Mutations in a minibinder designed against a Bacillales MutT/nudix family protein

The target is a MutT/nudix family protein from Bacillales.

Target sequence: MMLKYTIGFIKRGNEILMLNRNSSPDMGKWNGVGGKFEEGETPLECIIRETYEETGIRLKKEDVIYSGAVTWASENGRSGMYAFITEVPHDFEYTAPIEMVEGILCWKKIQWVCDEKNLGVVGHVPHFLPKMLSDEKQYEHRFFFSNGTVKKYEQIPLSDELTF

Starting binder sequence: SADDLLSDAELQEMRQIAQALMKIAEERGATEQQKAVYKDIMDALEEHRKKRDEYIAQGGKDKAFKKELDRMESSIDNMLPSLMALVLLG

Co-folded model of the target and the binder:
Amino acid sequence: MMLKYTIGFIKRGNEILMLNRNSSPDMGKWNGVGGKFEEGETPLECIIRETYEETGIRLKKEDVIYSGAVTWASENGRSGMYAFITEVPHDFEYTAPIEMVEGILCWKKIQWVCDEKNLGVVGHVPHFLPKMLSDEKQYEHRFFFSNGTVKKYEQIPLSDELTF
Amino acid sequence: SADDLLSDAELQEMRQIAQALMKIAEERGATEQQKAVYKDIMDALEEHRKKRDEYIAQGGKDKAFKKELDRMESSIDNMLPSLMALVLLG
Repeated sequence: MMLKYTIGFIKRGNEILMLNRNSSPDMGKWNGVGGKFEEGETPLECIIRETYEETGIRLKKEDVIYSGAVTWASENGRSGMYAFITEVPHDFEYTAPIEMVEGILCWKKIQWVCDEKNLGVVGHVPHFLPKMLSDEKQYEHRFFFSNGTVKKYEQIPLSDELTF
Repeated sequence: SADDLLSDAELQEMRQIAQALMKIAEERGATEQQKAVYKDIMDALEEHRKKRDEYIAQGGKDKAFKKELDRMESSIDNMLPSLMALVLLG
């Protein structure tokens, strides 16, 4: 019912700050920042904390935009992430590549990140992120699986239970 | 809390999802990337189970160890839709 994870993308001009985590199974692939809720956190509090832990960047609540959800669903339930985009000024000072405790941070061109043929990015990111960057409305980006039958990726209107 | 840990049933469900996706991929001529992501997920699920059991055996109170488990869980949770995208969306 409630999702347990967050994902966040910091946009600077035509670049997204990407994290290549130094642990499996994420190692070797670029992804957004984020992680699992701690006890009592709102989704917004979670992504702000995770961003600071993973990058050292302290985001202001008013700058962090809830941009939709990324979910996968099966007959036994639904899991997923609340997704956030934060735009920083074009001259925002964050020198990368930089090694942090969780992995390597690097500014990557949005065009490179969102290329569906890009094998260096976690595979669902090129499918949902372009939509979140361009769309005014917030959607559930659902990756659906049912009982040995493949369904598909869909944009679904964001339900009240995923709205906060 | 203790209810915050992935159960054996939840881990098995994740394995079954990954296995079902790979069955579809194999029917279509699985790519090396699909095979690699699948292996990484299956290995991570087993490693998570072992670490979870170790955490419980140590009393289930080590905050740094719990953080490590949460990171592993989040990573696994991210990789399932990644495998789905690689298999289903091309």

All structures and effects described here are computed, and none has been confirmed by experiment.

Swapping in tryptophan for the binder's Leu80 is predicted to give a much weaker binder. Leu80, in the third helix, rests against the target's Trp72. The mutant has no reliable docked arrangement, so the cause is uncertain, but a bulky indole may not fit there.

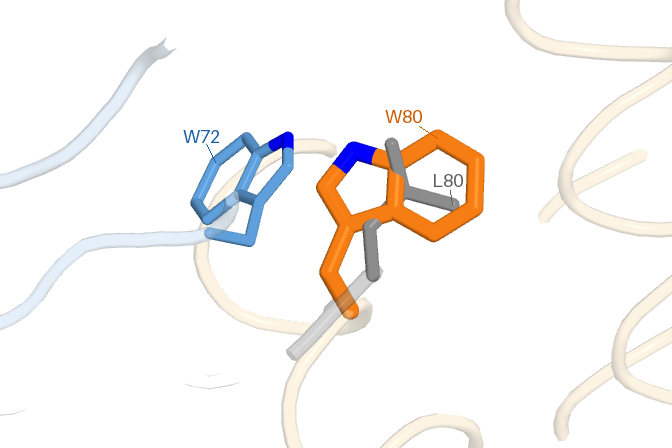
Tryptophan in place of Leu80, overlaid on the earlier design's pose, with the old side chain gray, the new one orange and target Trp72 blue. Dashes in these pictures mark polar contacts in a single prediction; the discussion ignores those that don't recur across predictions.

With tryptophan in place of Gln33, binding is expected to fall sharply relative to the best design so far. Gln33, in the second helix, lies against the target's Leu119. A larger hydrophobic group might seem a good partner for leucine, but the mutant cannot be placed with confidence, perhaps for lack of room.

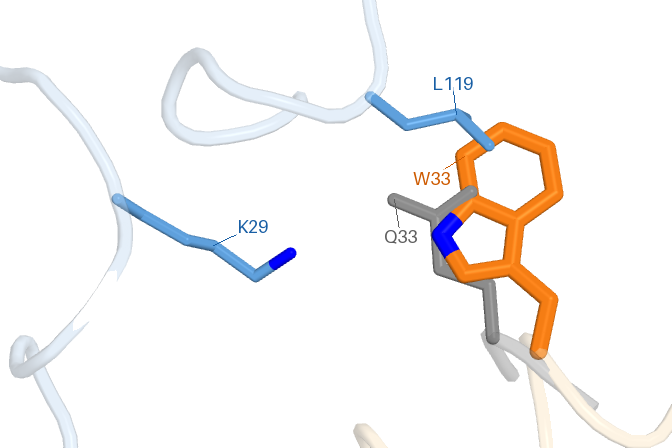
Tryptophan in place of Gln33, overlaid on the earlier design's pose, with target Lys29 and Leu119.

If glutamine replaces Glu73, predicted binding drops steeply. This third-helix glutamate forms salt bridges with the target's Lys4 and Lys36 and a hydrogen bond with its Tyr5. Glutamine hydrogen-bonds to Tyr5 and Lys36 but cannot form salt bridges, and binder Lys67 also loses its pairing with target Glu38. Since the two side chains are similar in shape, the negative charge is probably what matters.

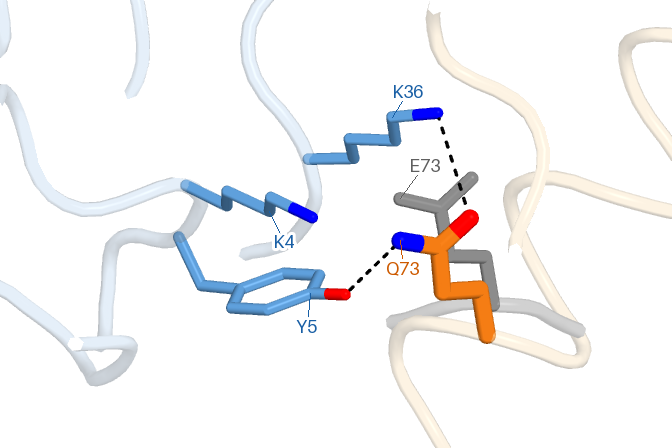
Glutamine in place of Glu73, with target Lys4, Tyr5 and Lys36.

Methionine in place of Gln33, together with tyrosine in place of Glu73, appears highly detrimental to predicted binding. No dependable complex emerges to show what becomes of the contacts with the target's Leu119, Lys4 and Lys36. Tyrosine removes the same charge as glutamine did, which could be enough, but the two mutations cannot be separated.

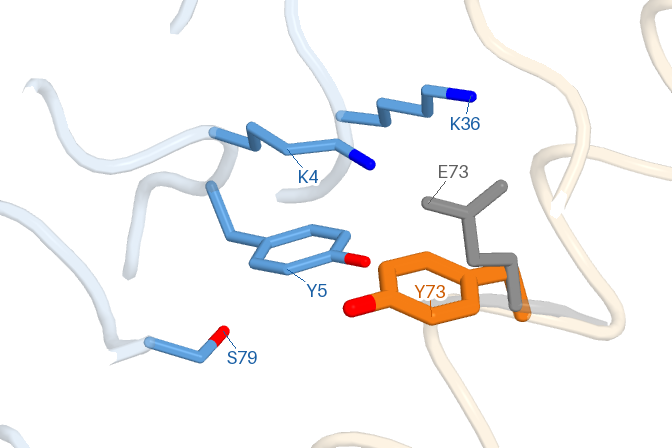
Tyrosine in place of Glu73, overlaid on the earlier design's pose, with target Lys4, Tyr5, Lys36 and Ser79.

Arginine in place of Gln33, combined with aspartate in place of Arg71, probably leaves the binder holding the target far less tightly. Arg71, in the third helix, forms salt bridges with the target's Glu50, Glu53, Glu54 and Glu102. Aspartate could be repelled by this acidic patch, and arginine at 33 brings a charge toward the target's nonpolar Leu119. The docking is uncertain, and either mutation could be responsible.

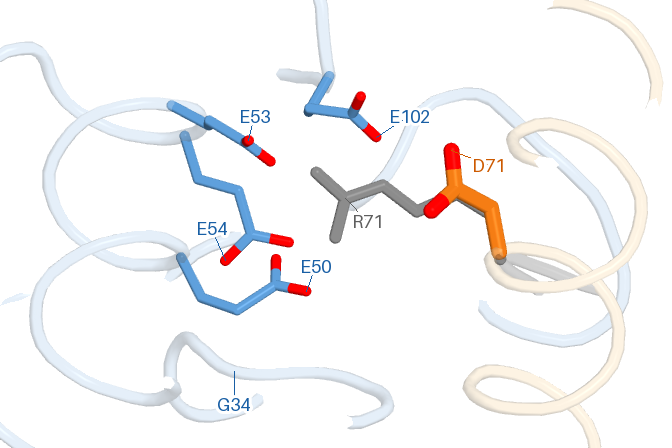
Aspartate in place of Arg71, overlaid on the earlier design's pose, with target Glu50, Glu53, Glu54 and Glu102.

For alanine in place of Leu89, the predicted verdict on binding is unfavorable. Leu89, at the end of the third helix, nestles against the target's His127 and Tyr153. Alanine reaches only His127, suggesting that a longer side chain is needed to cover this aromatic surface. The starting design remains the best design so far.

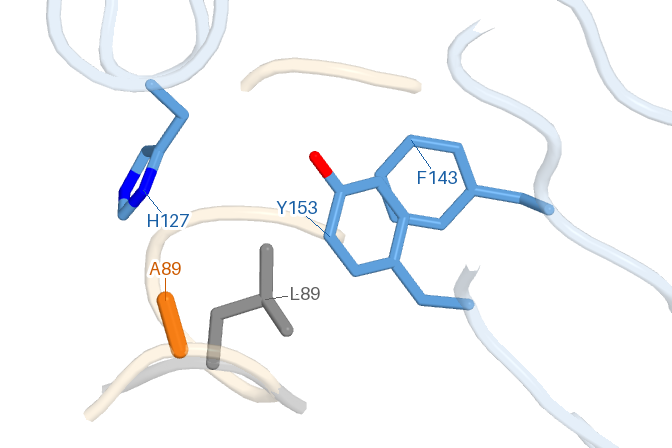
Alanine in place of Leu89, with target His127, Phe143 and Tyr153.

Swapping in glutamate for Asp40 is predicted to give a stronger binder. In the second helix, Asp40 only grazes the target's Pro25, whereas glutamate hydrogen-bonds to the backbone of target Asp26. The extra methylene probably supplies the reach. Elsewhere, binder Leu89 gains contact with target Phe128, while binder Ser75 loses its hydrogen bond to Asp26 and binder Arg71 its salt bridge to Glu53. Glu40 is carried forward.

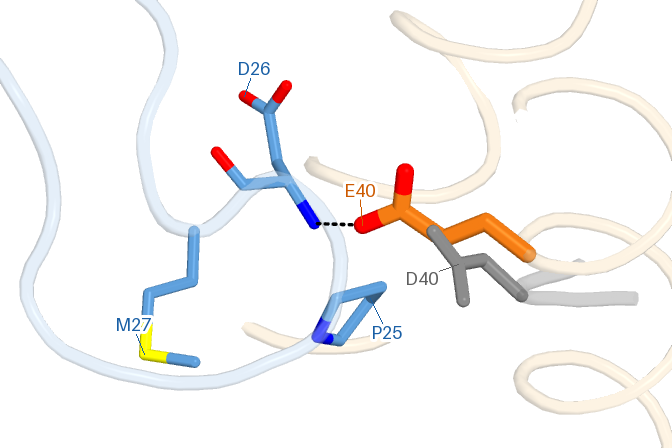
Glutamate in place of Asp40, with target Pro25, Asp26 and Met27.

With glutamine in place of Leu89, binding is expected to decrease greatly relative to the best design so far. The leucine now sits among the target's His127, Phe128, Phe143 and Tyr153. Glutamine trades this packing for a hydrogen bond to His127, and the binder also loses contacts from Asn78 to target Asn31 and from Leu88 to target Val150. Together with the alanine mutant, this suggests a need for both size and hydrophobicity.

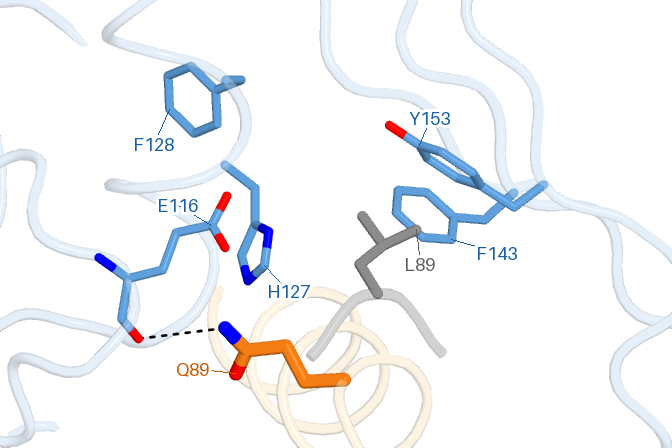
Glutamine in place of Leu89, with target His127, Phe128, Phe143 and Tyr153.

If leucine replaces Met72, modelled binding goes down markedly. Both side chains touch the target's Pro25 from the third helix, so the local contact does not explain the result. The losses lie elsewhere: binder Leu21, Ser74 and Asn78 lose interactions with target Phe145, Gly35 and His124, respectively. Branched leucine may seat the helices differently from flexible methionine.

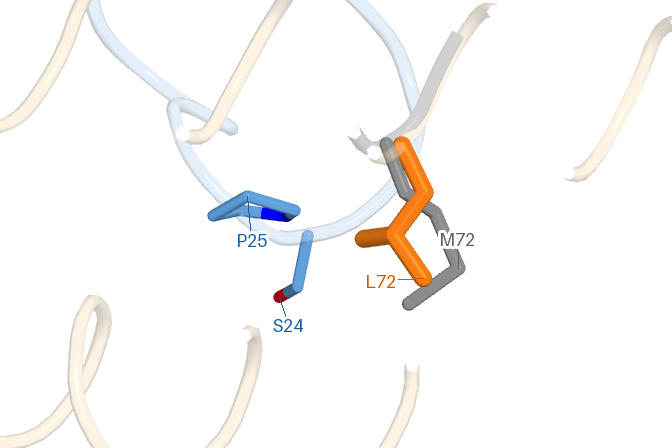
Leucine in place of Met72, with target Ser24 and Pro25.

Histidine in place of Lys66 appears inconsequential for predicted binding. Lys66, in the third helix, lies near the target's similarly charged Lys36, while histidine makes no lasting contact. Any repulsion relieved seems to matter little, and lysine stays.

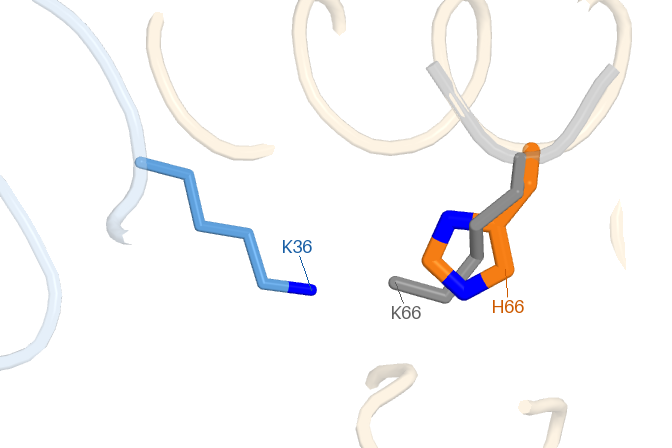
Histidine in place of Lys66, with target Lys36.

Tryptophan in place of Ser74 probably leaves the binder gripping the target more tightly. The small third-helix serine touches only the target's Gly35. Tryptophan spreads across target Tyr5, Ile7, Arg21, Gly34, Gly35 and Met81 and hydrogen-bonds to the backbone of Thr6. The indole seems to fill space that serine left empty, with the glycines allowing a close approach. Although binder Asn78 loses its hydrogen bond to target His124, this mutant becomes the best design so far.

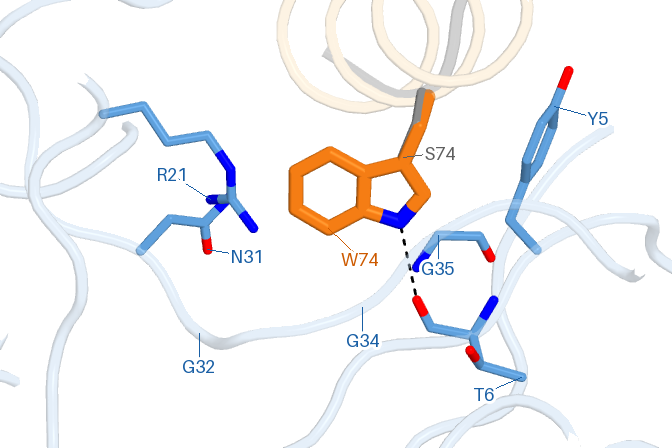
Tryptophan in place of Ser74, with target Tyr5, Thr6, Arg21, Gly34 and Gly35.

For methionine in place of Asp77 together with isoleucine in place of Pro81, the predicted verdict is favorable. Both positions are in the third helix. Asp77 touches the target's Tyr5 and hydrogen-bonds to its Trp72 and Ser79, while methionine gives up those bonds and lies against Tyr5 and Trp72. Pro81 contacts the target's Trp72, His124 and Phe143, while isoleucine meets its Val70, Met81 and His124. Binder Asn78 also regains its hydrogen bond to His124. Nonpolar side chains plausibly suit this largely hydrophobic surface, and removing proline may steady the helix. Neither mutation can be credited alone, and both are carried forward.

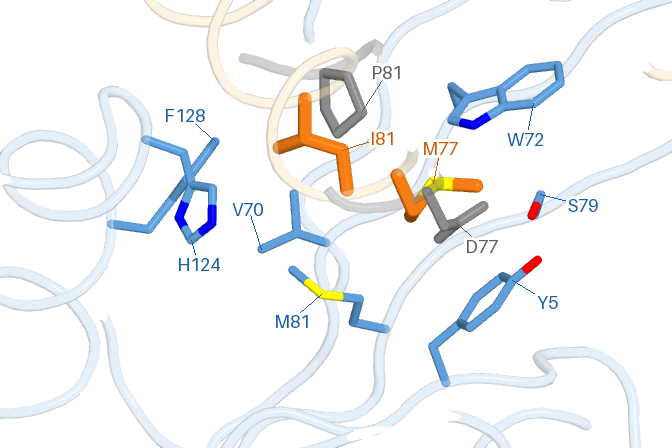
Methionine in place of Asp77 and isoleucine in place of Pro81, with target Tyr5, Val70, Trp72, Ser79, Met81 and His124.

Swapping in histidine for Arg71 is predicted to give an equally good binder. By now Arg71 has lost its salt bridges and sits near the target's positively charged Arg21. Histidine only brushes target Glu102. Neither seems to contribute much, and arginine is kept.

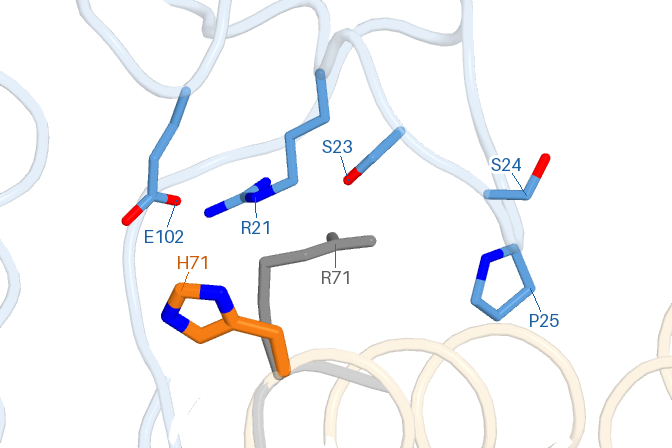
Histidine in place of Arg71, with target Arg21 and Glu102.

With glutamate in place of Asp43 and aspartate in place of Arg71, binding is expected to stay about level with the best design so far. Position 43, in the second helix, makes no persistent target contact with either side chain. Aspartate at 71 exchanges one like-charged target neighbor, Arg21, for another, Glu102, while binder Lys67 gains a salt bridge to Glu102. This tolerance does not settle the earlier Arg33 and Asp71 result, because Arg71 then had different partners. Neither mutation is kept.

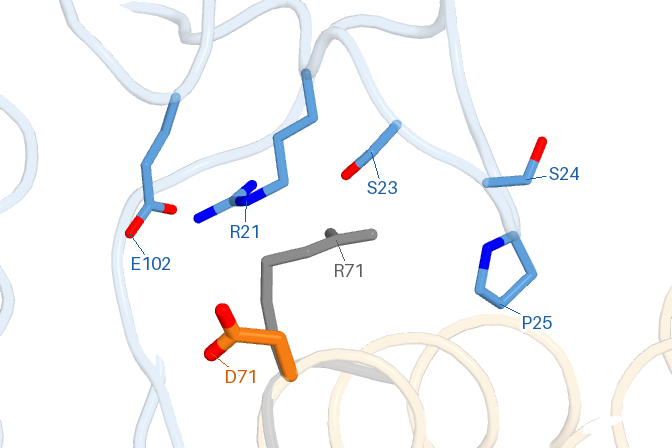
Aspartate in place of Arg71, with target Arg21 and Glu102.

If phenylalanine replaces Ile81, predicted binding stays essentially flat. The ring keeps isoleucine's contacts with the target's Val70, Met81 and His124 and extends to its Thr71, Trp72, Gly80 and Phe143. The contacts do not explain why this wider reach brings no gain. Isoleucine is retained.

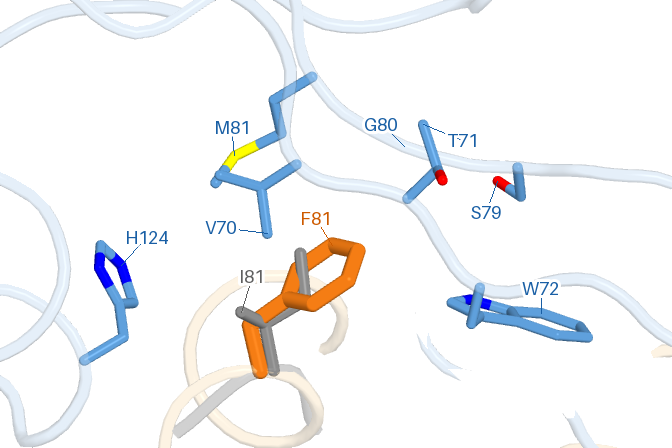
Phenylalanine in place of Ile81, with target Val70, Thr71, Trp72, Gly80, Met81 and His124.

The best design overall carries Glu40, Trp74, Met77 and Ile81. It has a confidently modelled interface and is predicted to bind far better than the starting design.

Final binder sequence: SADDLLSDAELQEMRQIAQALMKIAEERGATEQQKAVYKEIMDALEEHRKKRDEYIAQGGKDKAFKKELDRMEWSIMNMLISLMALVLLG

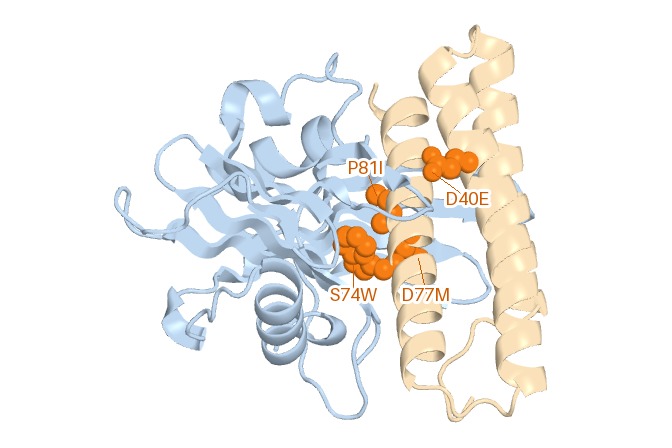
The final complex, with the target pale blue, the binder pale orange and side chains that differ from the start as orange spheres.

For this target, the predictions favor an interface carried mainly by the binder's third helix. They favor tryptophan at binder position 74 against the target's Tyr5, Ile7, Gly34 and Gly35, and a nonpolar pair at 77 and 81 against its Tyr5, Val70, Trp72 and Met81, with isoleucine or phenylalanine serving at 81. Leucine suits position 89, among the target's aromatic residues. The preferred polar anchors are glutamate at 73, paired with target Lys36, and glutamate at 40, reaching the backbone of target Asp26.

The predictions argue against neutralizing binder position 73, making 89 small or polar, putting tryptophan at 33 or 80, and replacing Met72 with leucine. Gln33 is best left alone, although its other replacements appear only in double mutants. Positions 43, 66 and, in the later designs, 71 tolerate the mutations tried but show no predicted gain.